# Editing a nanobody against a Streptomyces SH3 domain-containing protein

The binder covered a patch of short strands and loops on an SH3 domain-containing protein from Streptomyces. This surface combined exposed strand backbone, tyrosines and valines with an arginine and a nearby acidic loop.

Target sequence, possibly one domain of the protein: MQLTGENTMAYYPIAPGYQVNVRRGPSSDSELVKVLPQGSSVSIRCQTRGETVSGPCGTTDVWDCIAPGQYVSDAYVKTGSSGYVAVACSG

Starting nanobody, numbered sequentially like the target: QVQLVESGGGLVQAGDSLRLSCAASGRTFSTYDVGWFRQAPGKERERVASISARRGRIDYADSVKGRFTISRDNAKRTLYLQMNTLKPEDTAVYYCAASKGAAWAYWGQGTQVTVSS

In silico complex, binder last:
């Protein structure tokens, strides 16, 4: 659907076989906001560094902001990259 | 690999209580976040309650707050869910699950809970 200001954001699948925690911040110690079902895909608004997590997509300290106050570890998001694929979150 | 086995499900009437148990294999049970999820026919599997490993943070789905209580016994490698004031909408297969913090990768086979009115 065409909106004012085109949005061509890529969606990235969550690693198959996992339900992924969505946290209030870039740490597994942050409040659990919700759990993404298996087969979910996310759009990444920005990325930031936080807790190092080992997962099926590698070991990384990168966390993906998917909505305001909603972060997932990049170790569970199939971006095809070990680096940022979106802008850094502003502090 | 962690193996999880649920027990305690059954058929009950609205207003009844049930206690679910989950036996976990493995010496590292205390390092996992643990939780209960449920899935009703035709719905997505949803988190009911969870306990984080590091700080013991307990989180509940809004629909069960004040009625359900999650607890864990690391020495027995067992997770519990006390379900009070059961409602027909609580009818589902209940799953025990474990996570290393970022994602839930280990699941039991599930135990059926059916609440009749």
């Amino acid at each position: 659907m065409q909106l004012t200001g085109e949005n061509t954001m890529a969606y990235y699948p969550i690693a198959p076989g996992y339900q992924v925690n969505v946290r209030r911040g870039p740490s597994s110690d942050s409040e659990l906001v919700k759990v993404l079902p298996q087969g979910s895909s996310v759009s990444i608004r920005c990325q930031t560094r936080g807790e190092t997590v080992s997962g099926p997509c590698g070991t990384t300290d990168v966390w993906d902001c998917i909505a305001p106050g909603q972060y997932v570890s990049d170790a569970y998001v199939k971006t095809g990259s070990s680096g940022y694929v979106a802008v850094a979150c502003s502090g | 690999q962690v193996q999880l086995v649920e027990s305690g499900g059954g058929l009950v009437q609205a207003g009844d209580s049930l206690r679910l148990s989950c036996a976990a294999s493995g010496r590292t049970f205390s390092t996992y976040d643990v939780g209960w999820f449920r899935q009703a026919p035709g719905k997505e599997r949803e988190r009911v309650a969870s306990i984080s490993a590091r700080r013991g943070r307990i989180d509940y789905a809004d629909s069960v707050k004040g009625r359900f209580t999650i607890s864990r016994d690391n020495a027995k490698r067992t997770l519990y869910l006390q379900m009070n004031t059961l409602k027909p909408e609580d009818t589902a297969v209940y799953y025990c699950a474990a996570s290393k913090g970022a994602a839930w990768a280990y699941w039991g086979q599930g135990t059926q809970v059916t609440v009749s009115s």

All structures and binding outcomes here were computed, not measured.

The binder's CDR3 lay along the target's Tyr18 to Arg23, CDR1 also met Arg23, and CDR2 reached Asp29 and Glu31. Framework residues touched the target's Gln19, Val35 and Pro37. Each round edited the template, meaning the best design up to that point.

## Round 1: A103Y

The binder's Ala103, in CDR3, rested against the target's Tyr18, Val20 and Tyr76. Replacing it with tyrosine brought a predicted loss, and the starting design remained the template. The variant could not be placed reliably, perhaps because a ring needed more room than the alanine's methyl group.

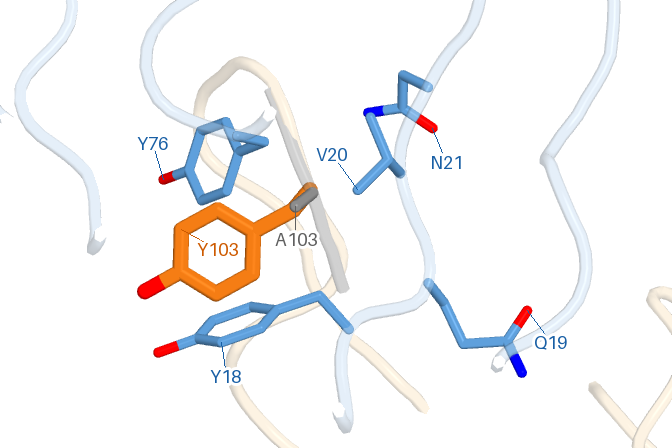
A103Y near the target's Tyr18, Val20 and Tyr76, with the old side chain gray, the new one orange and target residues blue. In every panel, a dashed line is a polar contact in that particular model; only those that persist from model to model count as bonds in the text.

## Round 2: G101Q and A105T

In CDR3, Gly101 hydrogen-bonded through its backbone to the target's Asn21, Arg23 and Ser28, while Ala105 touched the target's Tyr18. The pair gave a predicted gain and entered the template.

Gln101 kept the backbone bonds to Asn21 and Arg23, though not Ser28. It also hydrogen-bonded to the target's Glu51 and Thr52 backbone and leaned on Val53. Thr105 still touched Tyr18. Glutamine's reach into another loop may have helped, but the edits were not separated.

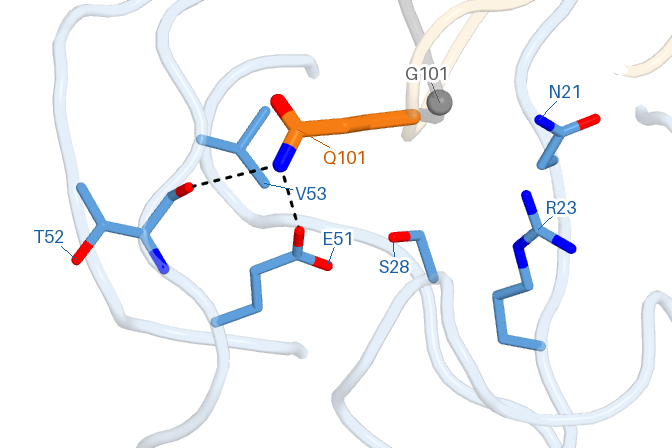
G101Q with the target's Asn21, Arg23, Ser28, Glu51, Thr52 and Val53.

## Round 3: D33S and W104F

Asp33, in CDR1, formed a salt bridge with the target's Arg23. Trp104, in CDR3, paired backbones with the target's Gln19, hydrogen-bonded to Asn21 and lay against Val35. A large predicted loss followed, and neither edit was kept. No dependable pose emerged. Serine lacks the charge and phenylalanine lacks tryptophan's ring NH, so either could have contributed.

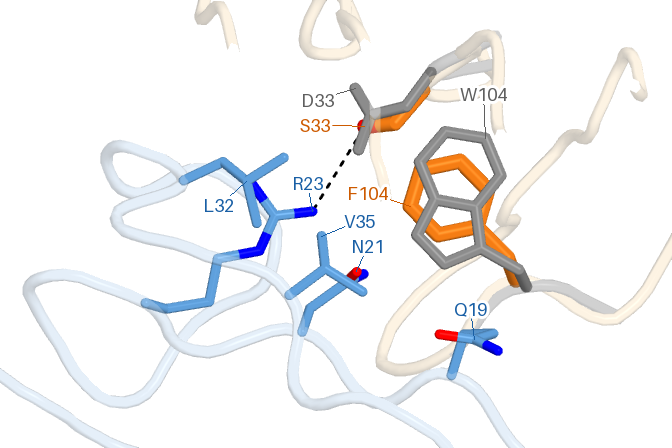
D33S and W104F near the target's Gln19, Asn21, Arg23 and Val35.

## Round 4: D33S and R54W

Here the removal of Asp33's bridge to the target's Arg23 was paired with an edit to CDR2's Arg54, which only grazed the target's Asp29 in this template. The template stood, as the predicted loss was large. The binding mode was uncertain, possibly because both edits removed a charge that complemented the target.

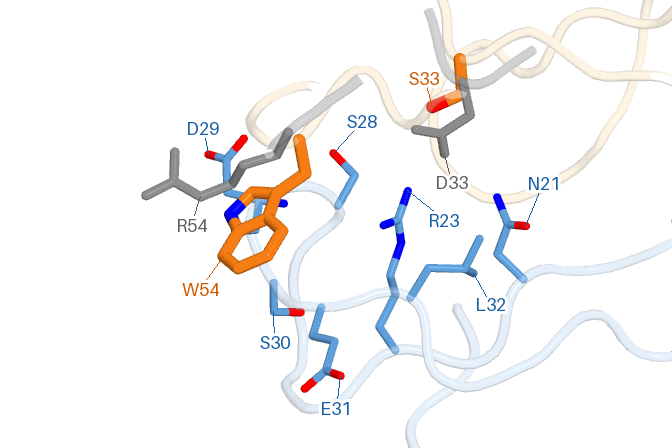
D33S and R54W near the target's Arg23, Asp29 and Glu31.

## Round 5: Q101F and A102K

Gln101 linked the target's Asn21 and Arg23 to its Glu51 to Val53 loop. The neighbouring Ala102 paired backbones with Asn21 and touched the target's Tyr76. These edits were dropped after a large predicted loss, with no trustworthy pose. Phenylalanine cannot make glutamine's side-chain hydrogen bonds, and lysine may have put a positive charge too near Arg23.

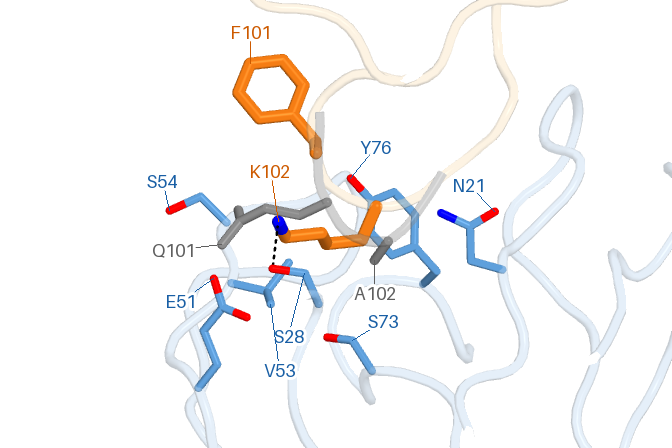
Q101F and A102K near the target's Asn21, Glu51, Val53 and Tyr76.

## Round 6: A103L

Ala103 now sat against the target's Val20 and Tyr76. Leucine produced a large predicted loss and was discarded. Its contacts could not be assigned, but the result suggested that even a non-aromatic side chain could be too big here.

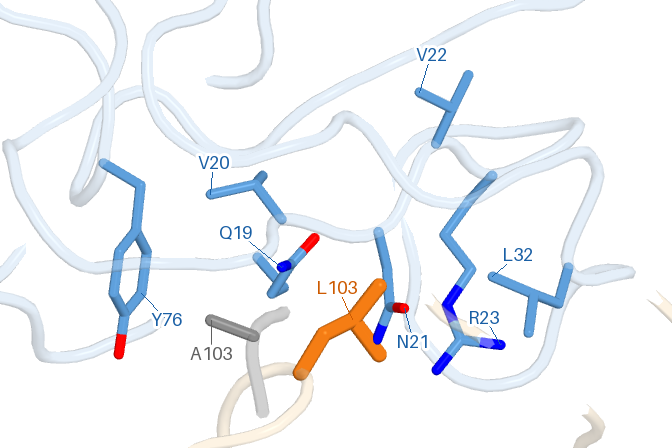
A103L, laid onto the earlier design's pose, near the target's Val20 and Tyr76.

## Round 7: A103Y

Tyrosine again replaced the alanine beside the target's Val20 and Tyr76, this time with Gln101 and Thr105 present. The predicted loss was large, so alanine stayed. With the pose again unresolved, the nearby edits seemed to have opened no extra room.

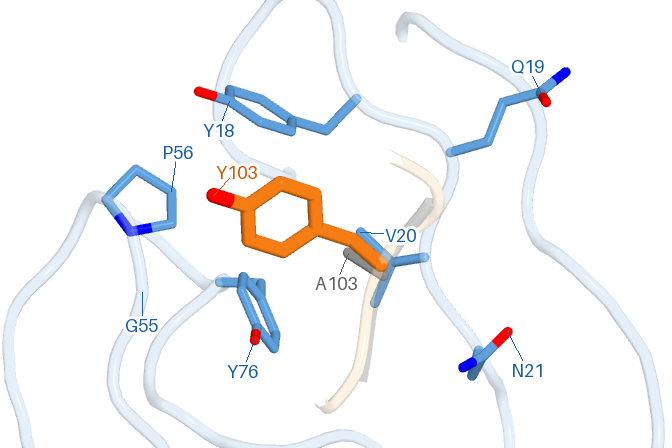
A103Y among the target's Tyr18, Val20, Pro56 and Tyr76.

## Round 8: D33N and T105A

Asp33 held its salt bridge to the target's Arg23, and Thr105 touched the target's Tyr18. Both were retained when the variant showed a large predicted loss and no reliable placement. Asparagine keeps aspartate's shape without its charge, which may have mattered, although alanine also offered Tyr18 less surface.

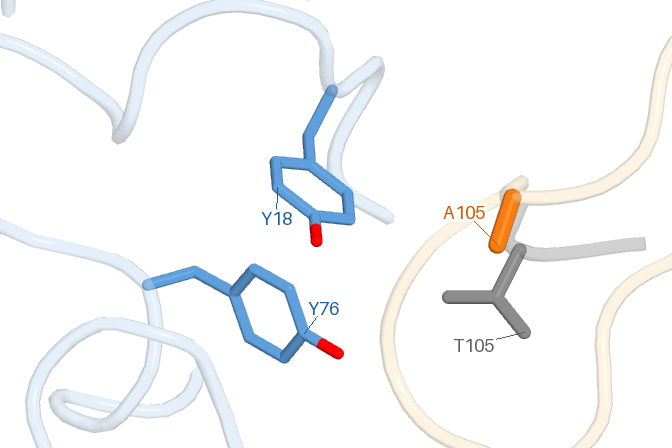
T105A beside the target's Tyr18 and Tyr76.

## Round 9: T31S and A102Q

Thr31, in CDR1, had no lasting contact with the target. Ala102 paired backbones with the target's Asn21 and touched Tyr76. The result was a large predicted gain, and both edits joined the template.

Ser31 also lacked steady contacts. Gln102 preserved the backbone pairing, added hydrogen bonds to the target's Asn21 and Arg23, and settled against Val53 and Trp63. A long, neutral side chain with an amide tip plausibly suited this mixed polar and hydrophobic site, though it was never tested alone.

The wider interface shifted too. The binder's Arg47 bonded to the target's Val33 backbone, Asp59 met Leu32, and Gln101 exchanged its bonds to Asn21 and Glu51 for one to the Ser54 backbone. The binder's Arg57 gave up a salt bridge with Glu31.

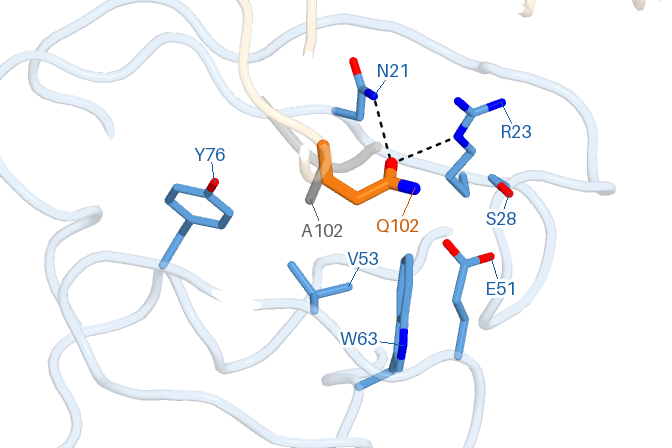
A102Q with the target's Asn21, Arg23, Val53 and Trp63.

## Round 10: D33Q and A103Y

In the new template, Asp33 still bridged to the target's Arg23, and Ala103 touched the target's Tyr76. Changing both caused a large predicted loss, and the template was unchanged. No convincing pose was found. Lost charge, added bulk or both could account for this.

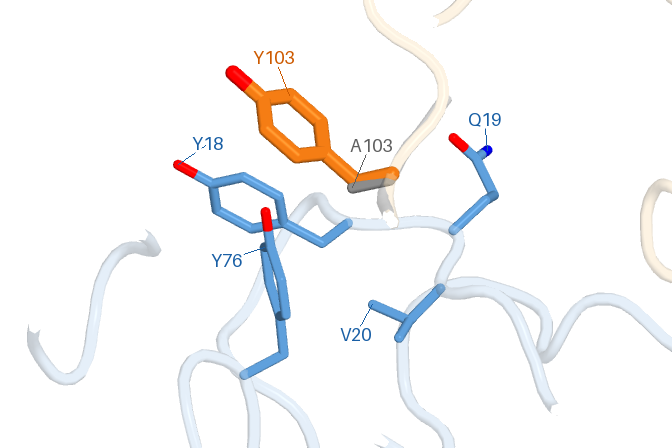
A103Y near the target's Tyr18, Val20 and Tyr76.

## Round 11: R54S and R57I

These CDR2 arginines faced the target's acidic loop, Arg54 forming a salt bridge with Asp29 and Arg57 lying along Ser30 and Glu31. A large predicted loss ruled the pair out.

Ser54 merely brushed the target's Ser28 and Asp29, while Ile57 touched only Glu31. CDR3 gained hydrogen bonds, but the framework's Glu44 and Arg47 lost contacts with the target's Pro37 and Leu32. Removing positive charge opposite an acidic loop was a likely cause.

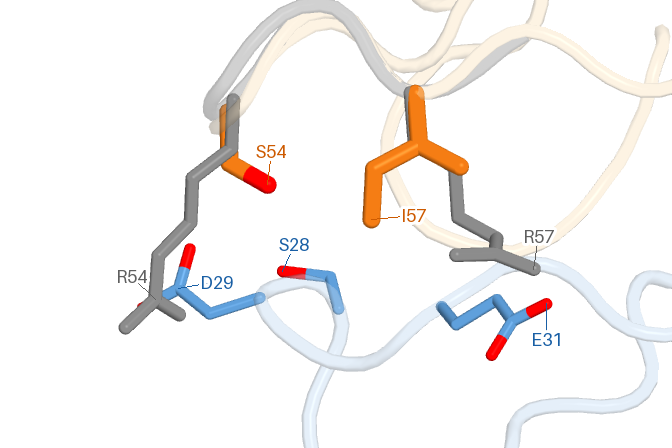
R54S and R57I near the target's Ser28, Asp29 and Glu31, with the old binder laid onto the new pose.

## Round 12: Q102V and T105F

Gln102 hydrogen-bonded to the target's Asn21 and Arg23 and lay against Val53 and Trp63, while Thr105 touched Tyr18. The variant registered a large predicted loss and was set aside.

Val102 kept the backbone pairing and touched the target's Val53, Trp63, Ser73 and Tyr76. Phe105 met Tyr18 and Tyr76. The extra packing apparently did not replace glutamine's hydrogen bonds, although the phenylalanine may have carried its own cost.

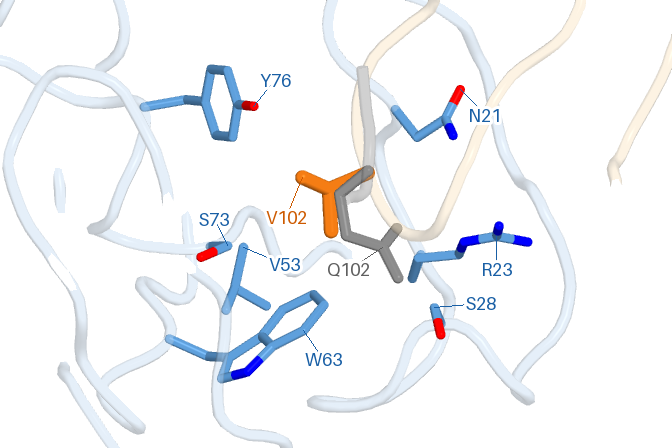
Q102V with the target's Asn21, Arg23, Val53, Trp63 and Tyr76.

## Round 13: D59I

Asp59, in CDR2, hydrogen-bonded to the backbone of the target's Leu32 and touched both Leu32 and the similarly charged Glu31. Isoleucine led to a large predicted loss and was not adopted.

Ile59 kept only the packing against Leu32, and the binder's Arg47 lost contact with the target's Val33 and Val35. Any relief of charge repulsion seemed to be outweighed by disruption of this polar network.

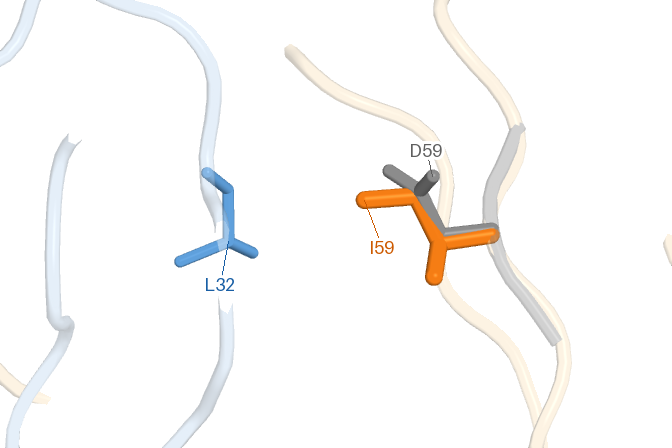
D59I beside the target's Leu32, with the old binder laid onto the new pose.

## Round 14: T105L

Thr105, in CDR3, rested on the target's Tyr18. Leucine delivered a predicted gain and became part of the template. It touched the same tyrosine, so no new partner explained the change. A larger, flexible aliphatic side chain may simply have fitted the ring better.

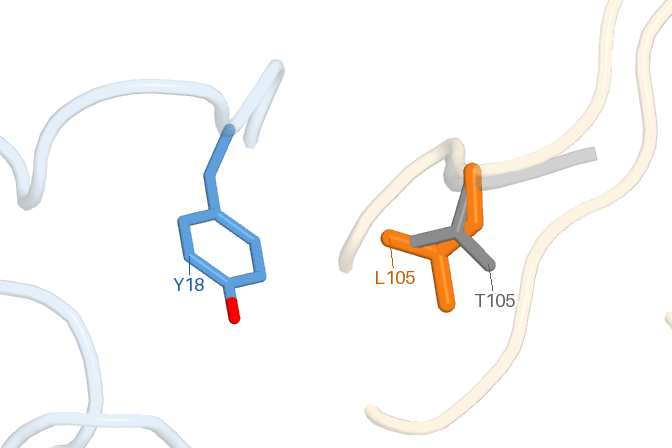
T105L against the target's Tyr18.

## Round 15: R54K and R57Y

Arg54 now formed salt bridges with the target's Asp29 and Glu51 and hydrogen-bonded to Ser28. Arg57 lay along the target's Ser30 and Glu31. Both arginines stayed, because replacing them meant a large predicted loss.

Lys54 touched Asp29 without a salt bridge, and Tyr57 scarcely reached it. Lysine kept the charge but may have lacked arginine's ability to bond in several directions. The simultaneous edit at 57 left that interpretation open.

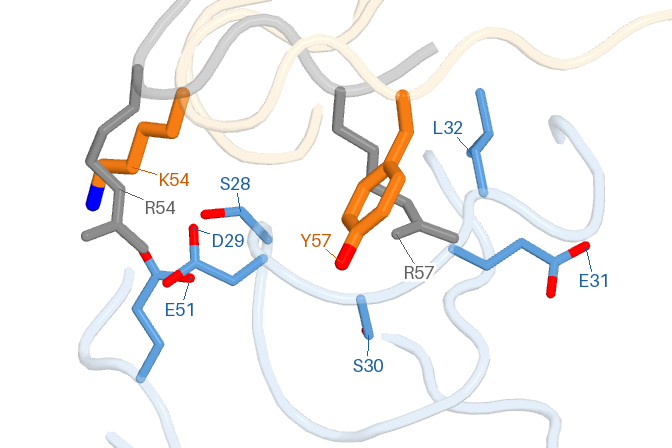
R54K and R57Y near the target's Ser28, Asp29, Glu31 and Glu51.

## Round 16: S50L and A103W

Ser50, in CDR2, made only glancing contact with the target's Leu32, and Ala103 touched the target's Tyr76. Enlarging both gave a large predicted loss, and neither edit went forward. The pose was indeterminate. Tryptophan fitted the pattern of crowding at 103, while leucine's share was unknown.

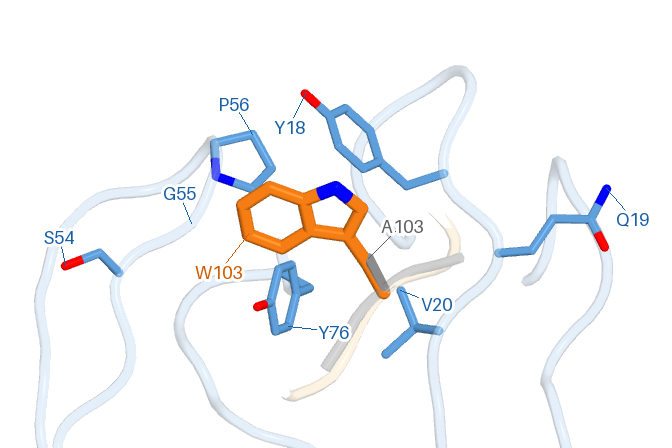
A103W near the target's Tyr18, Val20, Pro56 and Tyr76.

## Round 17: D33S and D59G

Asp33 paired with the target's Arg23, while Asp59 touched the target's Glu31 and bonded to the Leu32 backbone. The outcome, a large predicted loss, left the template intact.

Neither new residue held a steady contact. The binder's Arg47 also lost its bond to the target's Val33, and Arg57 left Ser30 and Glu31. The short replacements probably loosened this side of the interface.

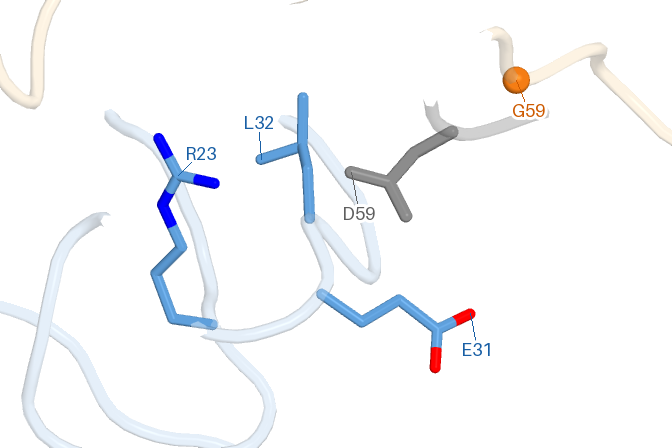
D59G near the target's Arg23, Glu31 and Leu32.

## Round 18: D59N

This edit neutralised Asp59, beside the target's Glu31 and Leu32, while nearly preserving its shape. It was rejected with a large predicted loss.

Asn59 only skimmed those residues, and the binder's Arg47 lost its bonds to the target's Leu32 and Val33 backbone and its contact with Val35. Every replacement of Asp59 had disturbed Arg47, suggesting that the negative charge helped to position that arginine.

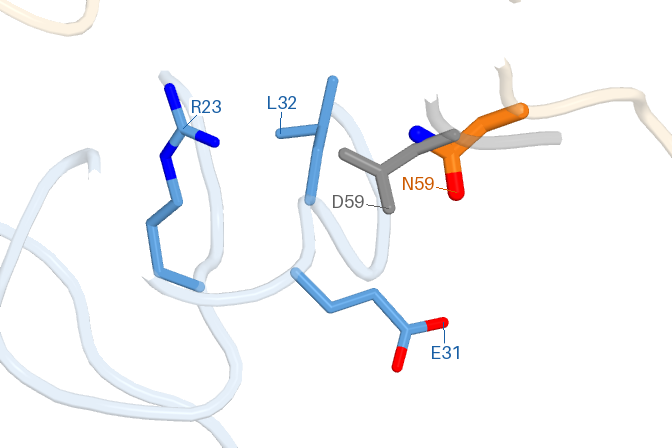
D59N near the target's Arg23, Glu31 and Leu32.

## Round 19: S50T

Ser50 lay just within reach of the target's Leu32. Threonine left predicted binding essentially unchanged, so serine was kept. Thr50 packed against Leu32, but the binder's Arg57 came close to the target's similarly charged Arg23. These effects may have cancelled, or both may have been minor.

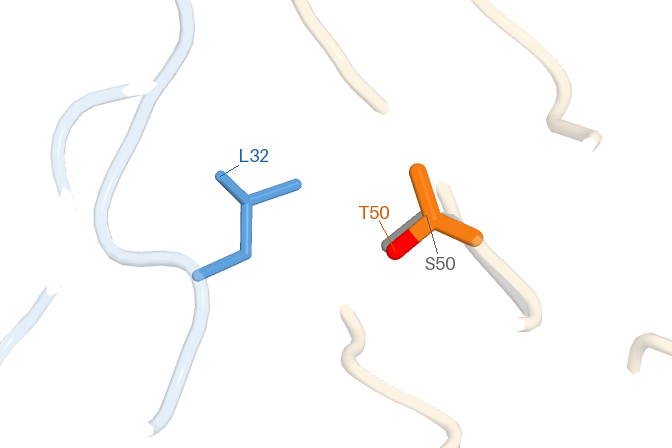
S50T beside the target's Leu32.

## The final design

The best design was the template from round 14, which differed from the start by T31S, G101Q, A102Q and A105L. It showed a large predicted gain over the starting nanobody and a confidently modelled interface.

Final sequence: QVQLVESGGGLVQAGDSLRLSCAASGRTFSSYDVGWFRQAPGKERERVASISARRGRIDYADSVKGRFTISRDNAKRTLYLQMNTLKPEDTAVYYCAASKQQAWLYWGQGTQVTVSS

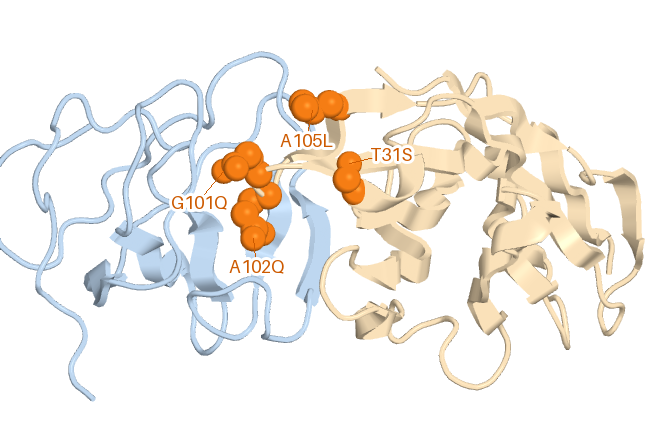
The final complex, with the target pale blue, the binder pale orange and side chains that differ from the start as orange spheres.

## What this target wants from a binder

The predictions favored a CDR3 that paired backbones with the target's Gln19 and Asn21 through binder positions 104 and 102. Glutamine at 102 combined hydrogen bonds to Asn21 and Arg23 with packing on Val53 and Trp63, while glutamine at 101 reached the target's Ser54 and Tyr76. Alanine was preferred at 103, against Tyr76, and leucine at 105, against Tyr18. Trp104 spanned Asn21 and Val35, although its only replacement came in a pair.

Around CDR3, the models favored aspartate at 33 opposite the target's Arg23 and arginines at 54 and 57 along the acidic loop, again on evidence from paired edits. They preferred aspartate at 59 despite the nearby Glu31, with the binder's Arg47 bonded to the target's Leu32 and Val33 backbone. Framework residues Phe37, Glu44 and Trp107 covered the target's Val35, Pro37 and Gln19 respectively, but were never varied.

The predictions argued against enlarging position 103, neutralising the aspartates, replacing both CDR2 arginines, or trading the glutamines' hydrogen bonds for hydrophobic contact alone.